Fitting an antibody to the tail of an Hpt domain

A phenylalanine sits at the end of the last helix of an Hpt domain-containing protein from Sinomicrobium, just before the closing alanine and leucine. This end of the chain is the target site for an antibody Fv. All structures and outcomes here are model predictions, so experiments might show something different.

Target sequence: MPYSLEKLEELSDGDRDFITSVVSVFVEETPADMKELEQAVQTGDFDAIYRHAHKIKPNVDLLGMEETTSLIRVLETKAKEHTDISGIKGMYAEVKEQIREVITELKTDFAL

Starting antibody: VH: QITLKESGPTLVKPTQTLTLTCTVSGFSLTRYAVHWIRQPPGKALEWLGVIGSLDSKRYNAAFMSRLTITKDNSKNQVVLTMNNMDPVDTATYYCAREDRGSLALDYWGQGTLVTVSS VL: DIQMTQSPSSLSASVGDRVTITCKASQDIDDELAWYQQKPGKAPKLLIYDASKRATGVPDRFSGSGYGTDFTFTISSLQPEDIATYFCQQVLSTPYTFGQGTKLEIK

Predicted complex (target, then binder):
Amino acid sequence: MPYSLEKLEELSDGDRDFITSVVSVFVEETPADMKELEQAVQTGDFDAIYRHAHKIKPNVDLLGMEETTSLIRVLETKAKEHTDISGIKGMYAEVKEQIREVITELKTDFAL
Amino acid sequence: QITLKESGPTLVKPTQTLTLTCTVSGFSLTRYAVHWIRQPPGKALEWLGVIGSLDSKRYNAAFMSRLTITKDNSKNQVVLTMNNMDPVDTATYYCAREDRGSLALDYWGQGTLVTVSS
Amino acid sequence: DIQMTQSPSSLSASVGDRVTITCKASQDIDDELAWYQQKPGKAPKLLIYDASKRATGVPDRFSGSGYGTDFTFTISSLQPEDIATYFCQQVLSTPYTFGQGTKLEIK
Repeated sequence: MPYSLEKLEELSDGDRDFITSVVSVFVEETPADMKELEQAVQTGDFDAIYRHAHKIKPNVDLLGMEETTSLIRVLETKAKEHTDISGIKGMYAEVKEQIREVITELKTDFAL
Repeated sequence: QITLKESGPTLVKPTQTLTLTCTVSGFSLTRYAVHWIRQPPGKALEWLGVIGSLDSKRYNAAFMSRLTITKDNSKNQVVLTMNNMDPVDTATYYCAREDRGSLALDYWGQGTLVTVSS
Repeated sequence: DIQMTQSPSSLSASVGDRVTITCKASQDIDDELAWYQQKPGKAPKLLIYDASKRATGVPDRFSGSGYGTDFTFTISSLQPEDIATYFCQQVLSTPYTFGQGTKLEIK
């Protein structure tokens, strides 16, 4: 599974309405957040890259996306250091594809 | 082989409730979402609703007040219930499987024509 | 709701012709678009997904393109068996709306 509900179940004490609400918000809002991050990456705006990556990170972590979370942490650190725009672009491409896959799975699982 | 087949009444009187059953084979309802779509004779396809692999449901707001979708994973059945049928609801009704990779409807049932008439 | 508008509503063409059908979304749907073929009396069949990818077993003469709001479906060389109604569908968000369809005939 490219995602896990384990953290959400633990935080919500199994409240399915809460879990469904969190998932729905992720599916609805994360694509826009990723477009903001993409724009920042394309312009090389390290401060914007950091801000948008920092916003996305906890939501990805909540869904148990361990590899994606690790990539965002590295991307976030490079952006904070204002370094390695080429590496940031490569990691962004991986993050984008992984989030797209998870959103597709969530849409099937939660009928979104 | 992957199949879906709609079954139920072909003639319904105005105000009656329509119940259609989609029986699936070759895939699990715990892994795939199933949609209901209808097509009035000679007209466009109308999306009615979907039931997801985790039992969440979404309905087209235009039908939401009289539409219910349920399923039984062990029986490989998805059930459409539509209350208060009217002659304008005369249509061919389809169930279709959502592909997990693309979210497109990759397998469709043959459809069943439901006529609503006195 | 996202509205899907197809053009043209109907179309006549000769065998061998290049046929183009367009679909316009009322808001940005990225590449979350599918194209279906429905032959008379039959259920729809998926031809194109993700705007441009052919489904398994679909002949090379069928193609799709587009991103955002404007999408194009093309049959490069029309065959007699391509007589059908074609529709697009957006798969970004519920309700997963269809275009009104394009009826294709051989003249």

HC and LC mark residues of the antibody's heavy and light chains, each numbered sequentially; unmarked residues belong to the target. The starting design is the first running best.

What does LC D30W do in CDR-L1? It is predicted to diminish binding greatly. The aspartate forms a salt bridge with target Lys35, which a bulky, neutral tryptophan cannot do. The variant cannot be placed reliably on the target, so the lost charge pair is only a likely cause.

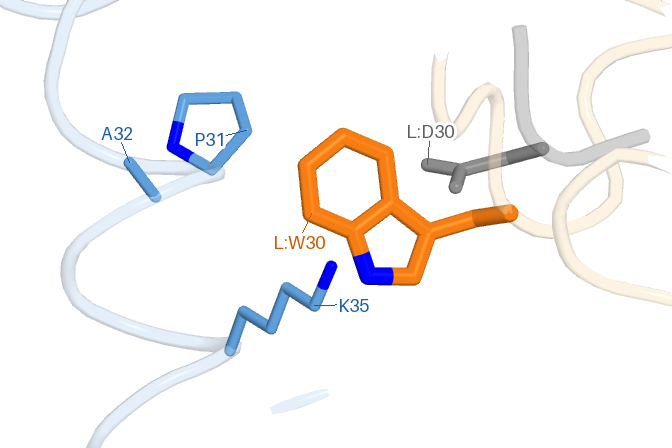
LC D30W beside target Pro31, Ala32 and Lys35, with the old side chain gray, the new one orange and the target blue. In every panel, a dashed line is a polar contact in that particular model; the text follows the consensus of the predictions, so the two can differ.

How does HC S53Y fare in CDR-H2? Predicted binding is sharply diminished. The serine makes a backbone-to-backbone hydrogen bond with target Thr108 and also bonds to Asp109. No dependable complex emerges with tyrosine, whose ring may be too large.

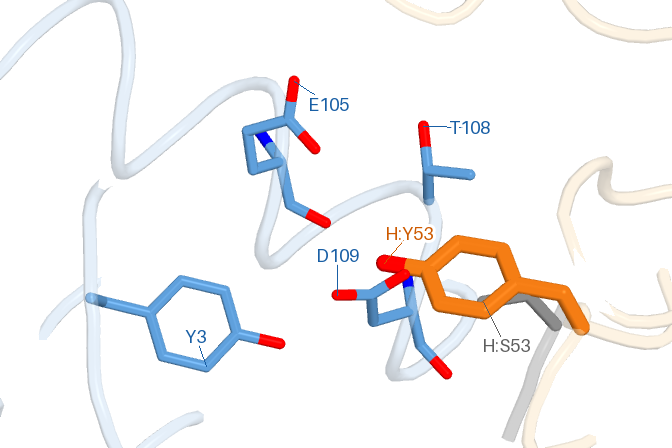
HC S53Y laid onto the earlier design's pose, near target Tyr3, Glu105, Thr108 and Asp109.

What about HC S53N? This replacement is also expected to diminish binding greatly, and its placement is uncertain. Asparagine can form hydrogen bonds, so polarity alone seems insufficient beside target Asp109.

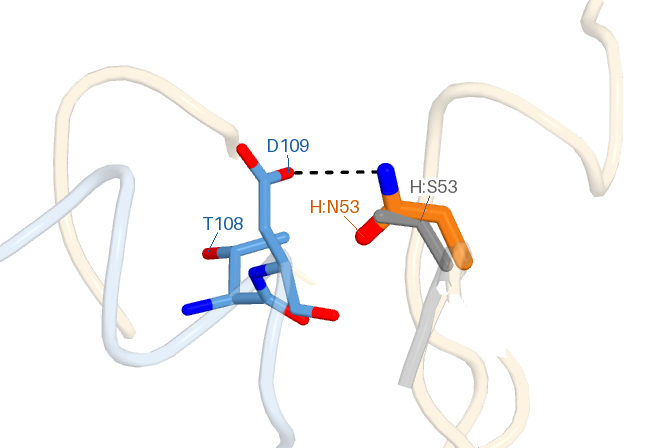
HC S53N with target Thr108 and Asp109.

And HC S53I? Modelled binding again diminishes steeply, with no trustworthy structure. Isoleucine lacks a hydroxyl, and all three replacements remove the one that serine holds close to the backbone, which may be what target Asp109 needs.

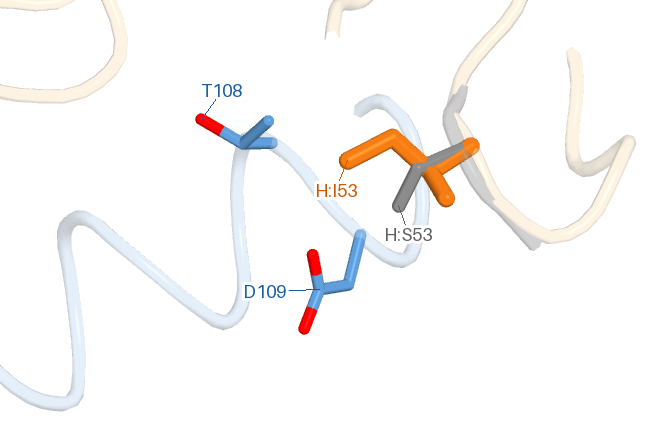
HC S53I with target Thr108 and Asp109.

What follows from HC K57T/R58N, further along CDR-H2? The pair is predicted to boost binding and becomes the running best. HC position 57 only grazes target Ala111 before and after. HC Asn58 rests against Ala111 as the arginine did, and adds a hydrogen bond to its backbone. That bond is a plausible reason, though neither replacement is tested alone.

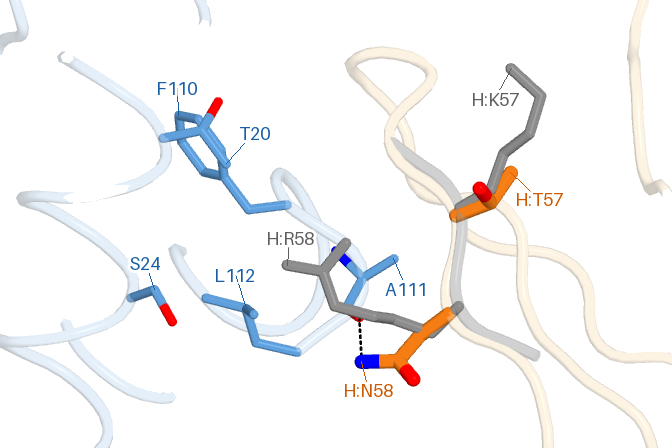
HC K57T/R58N near target Phe110, Ala111 and Leu112.

Where does HC G52H/S53Y/T57K/R100L lead? It greatly diminishes predicted binding and leaves no reliable complex. The set repeats the unfavorable tyrosine, enlarges a glycine lying near target Thr108 and Asp109, and removes the CDR-H3 arginine that forms salt bridges with Glu105 and Asp109. Any of these could contribute.

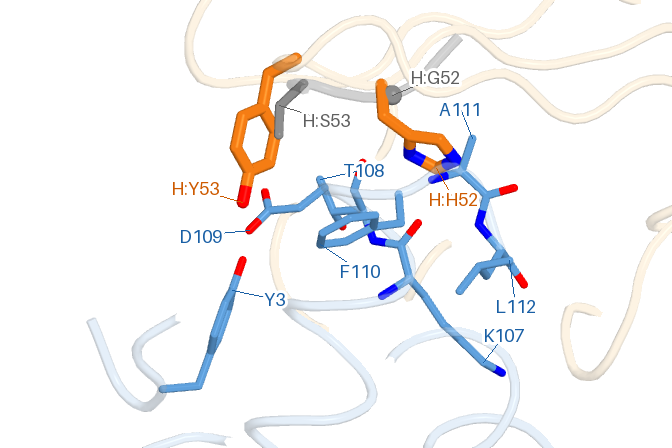
HC G52H/S53Y laid onto the earlier design's pose, along target Lys107 to Leu112.

What happens with LC T94L in CDR-L3? Binding is predicted to get a boost, and the leucine joins the running best. Threonine only brushes target Leu112, whereas the longer, nonpolar leucine packs against it. This hydrophobic contact apparently outweighs the loss of a hydrogen bond from LC Tyr96 to the Leu112 backbone.

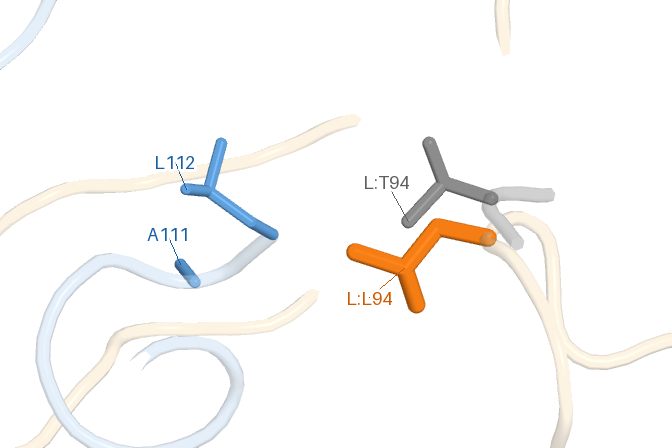
LC T94L with target Ala111 and Leu112.

How does HC S56V/E98L compare? It is predicted to diminish binding. Valine lies against target Phe110 as serine did, but the CDR-H3 leucine gives up glutamate's hydrogen bond to Thr108. LC Tyr96 regains its bond and packs against Leu112, while HC Asn58 and LC Leu94 lose their packing, so the cost may be spread around.

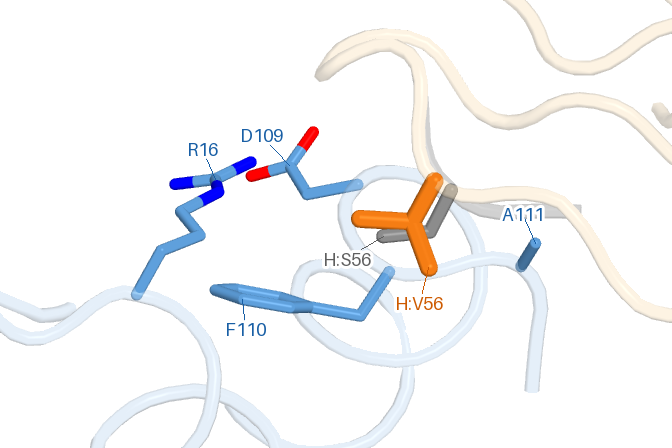
HC S56V near target Arg16, Asp109, Phe110 and Ala111.

What comes of HC N58S/L103W? Computed binding diminishes greatly. The CDR-H3 tryptophan covers target Thr104 and Lys107, as leucine did, but the shorter serine loses both the hydrogen bond and the packing at Ala111. That loss is the visible suspect, although tryptophan's bulk may also matter.

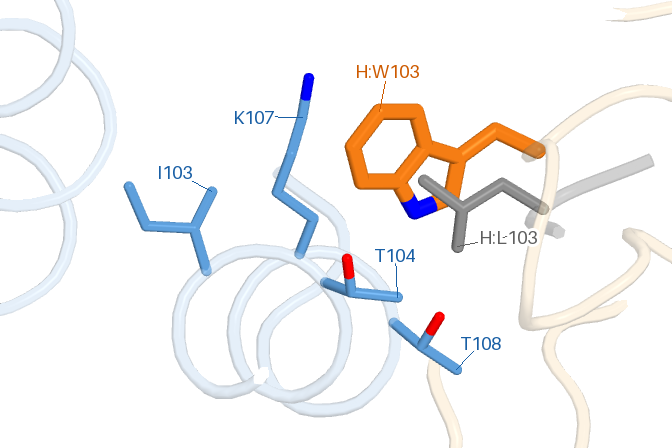
HC L103W with target Ile103, Thr104, Lys107 and Thr108.

Does HC L54K change anything? Yes, it is expected to diminish binding. Lysine keeps leucine's backbone bond with target Asp109 and its packing against Asp109 and Phe110. However, a backbone hydrogen bond to Arg16 disappears, and HC Arg100 stops packing against Thr108. A charged tip may suit the Phe110 surface less well than leucine does.

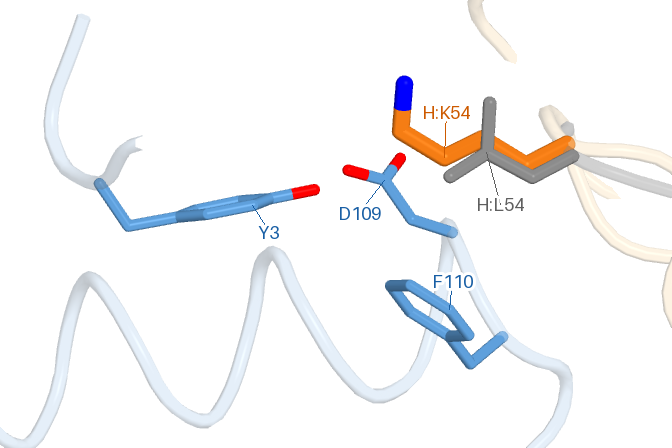
HC L54K with target Tyr3, Asp109 and Phe110.

What is the effect of HC D55H/T57V? The pair diminishes predicted binding. Before and after, HC position 55 only skims target Asp109 and HC position 57 only skims Ala111, so the contacts do not explain the result.

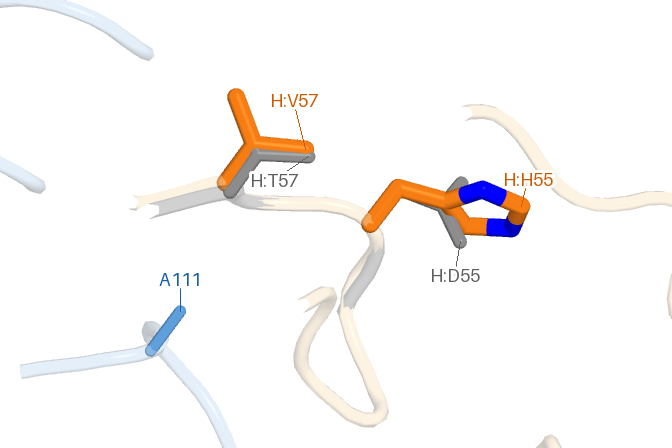
HC D55H/T57V with target Ala111.

How do HC G52S/E98Q/D106L and LC L94Y act together? They are predicted to diminish binding greatly. Locally they look productive: HC Ser52 bonds to the backbone of target Asp109 and packs against Phe110 and Ala111, HC Gln98 keeps the Thr108 bond, and LC Tyr94 covers Ala111 and Leu112. HC position 106 makes no lasting contact either way. Yet HC Ser53 loses its backbone bond with Thr108, and HC Val50 and HC Asn58 lose their packing against Ala111, suggesting that the new contacts displace more useful ones.

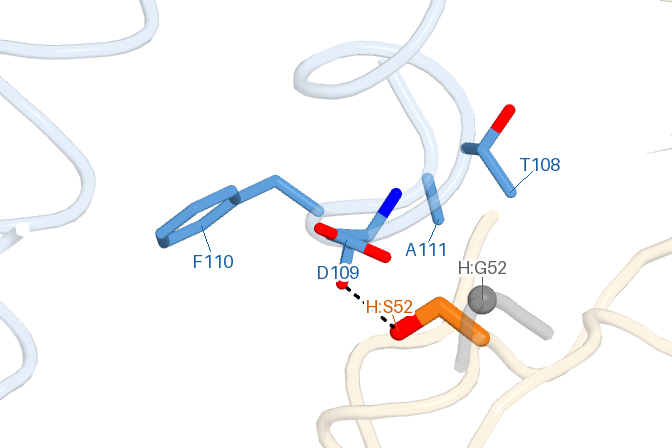
HC G52S with target Thr108, Asp109, Phe110 and Ala111.

What does HC A33I/G52H/S56L/L103E bring? Modelled binding is severely diminished, and no clear binding arrangement emerges. Three small residues near target Thr108 and Phe110 grow larger, and a charge replaces the leucine lying against Thr104 and Lys107. Crowding and lost nonpolar packing are both possible.

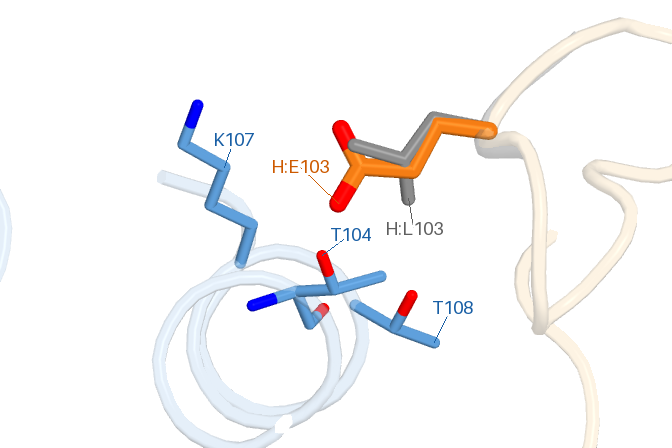
HC L103E laid onto the earlier design's pose, near target Thr104, Lys107 and Thr108.

How does the site respond to HC L54D? The replacement is predicted to diminish binding sharply, leaving the antibody's position uncertain. Aspartate offers little nonpolar surface to target Phe110 and may repel Asp109, which could explain why it costs more than lysine.

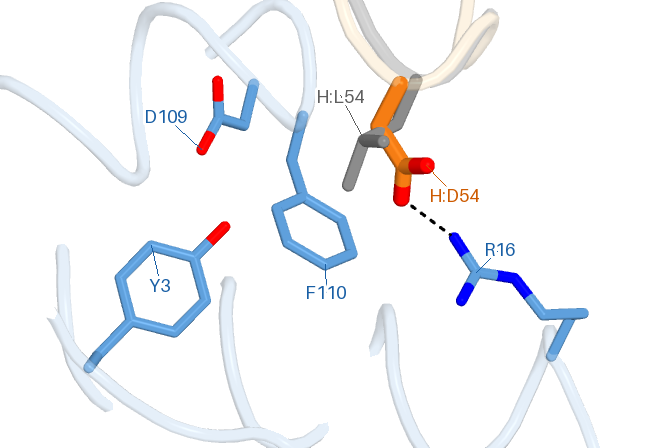
HC L54D with target Tyr3, Arg16, Asp109 and Phe110.

What results from HC L54Q/D55K/N58S/L103S? Expected binding diminishes by a wide margin. The glutamine keeps the contacts with target Asp109 and Phe110 and bonds to Arg16, while the lysine stays peripheral. The serines give up the hold on Ala111 and the packing against Thr104 and Lys107. Among other shifts, the backbone bond of HC Ser53 moves from Thr108 to Asp109, hinting that the loop slips.

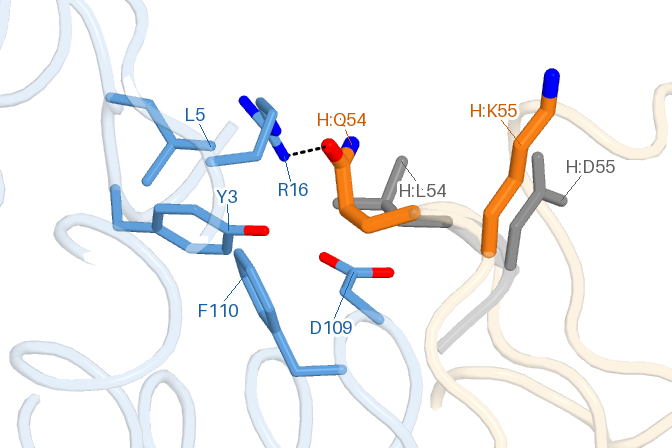
HC L54Q/D55K near target Arg16, Asp109 and Phe110.

What if HC N58V is paired with LC L94M? Predicted binding is greatly diminished, with no dependable structure to inspect. Valine's side chain cannot bond to the backbone of target Ala111, and flexible methionine may fit Leu112 less snugly than leucine. The trial cannot separate these effects.

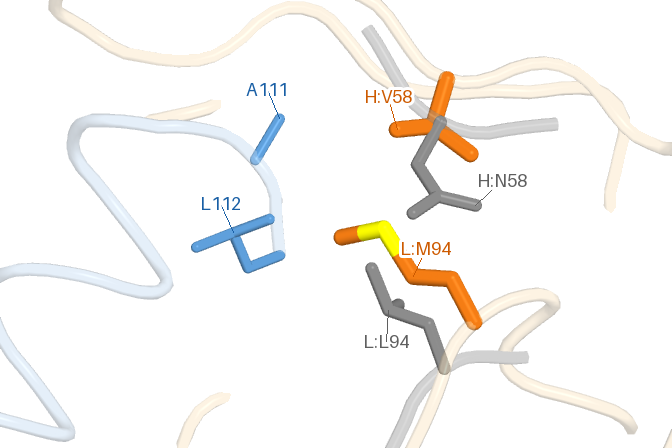
HC N58V and LC L94M with target Ala111 and Leu112.

What do HC S53T/S56G/L105F and LC D50Y do? Together they are predicted to boost binding, and all four enter the running best. Threonine keeps serine's bonds to target Thr108 and Asp109, consistent with a need for a hydroxyl near the backbone. Glycine gives up packing against Phe110, and HC position 105 has no persistent target contact before or after. In CDR-L2, tyrosine packs against target Arg100, where aspartate made no stable contact. Aromatic rings pair well with arginine's flat charged group, but no single replacement can claim the gain.

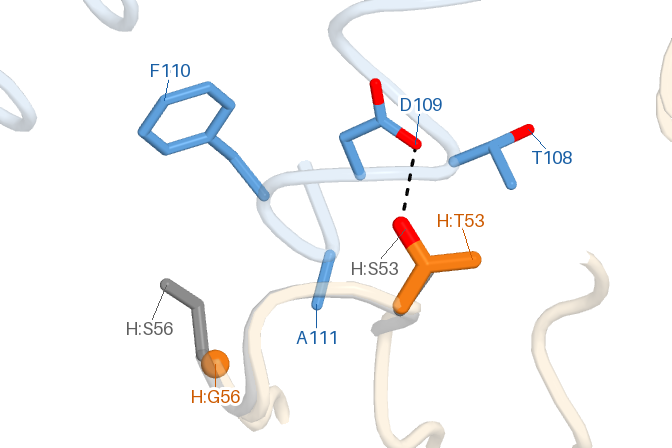
HC S53T/S56G with target Thr108, Asp109, Phe110 and Ala111.

This design is the overall best, with predicted binding far above that of the start. It carries HC S53T/S56G/K57T/R58N/L105F and LC D50Y/T94L.

Final antibody: VH: QITLKESGPTLVKPTQTLTLTCTVSGFSLTRYAVHWIRQPPGKALEWLGVIGTLDGTNYNAAFMSRLTITKDNSKNQVVLTMNNMDPVDTATYYCAREDRGSLAFDYWGQGTLVTVSS VL: DIQMTQSPSSLSASVGDRVTITCKASQDIDDELAWYQQKPGKAPKLLIYYASKRATGVPDRFSGSGYGTDFTFTISSLQPEDIATYFCQQVLSLPYTFGQGTKLEIK

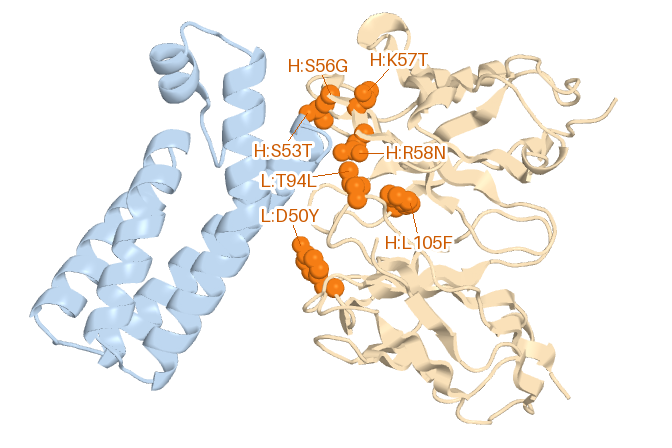
The whole final complex, with the target pale blue, the binder pale orange and side chains that differ from the start as orange spheres.

The predictions favor a binder whose CDR-H2 follows the backbone of the target's last residues. That means serine or threonine at HC 53 for Thr108 and Asp109, a nonpolar leucine at HC 54 against Asp109 and Phe110, and a hydrogen-bonding asparagine at HC 58 for Ala111. HC Val50 and LC Leu94 add hydrophobic cover for Ala111 and Leu112.

Along the helix, the favored design pairs HC Arg100 with target Glu105 and Asp109, bonds HC Glu98 to Thr108 and the LC Leu92 backbone to Lys107, and lays HC Leu103 against Thr104 and Lys107. Light-chain acids meet the basic residues: LC Asp28 and LC Asp30 reach target Lys35, while LC Asp31 and LC Glu32 join LC Tyr50 around target Arg100.

The predictions disfavor bulky or hydroxyl-free side chains at HC 53, charge at HC 54 and tryptophan in place of LC Asp30. With less certainty, since these replacements come only in groups, they also argue against enlarging HC Gly52 or replacing HC Asn58, HC Glu98 or HC Leu103.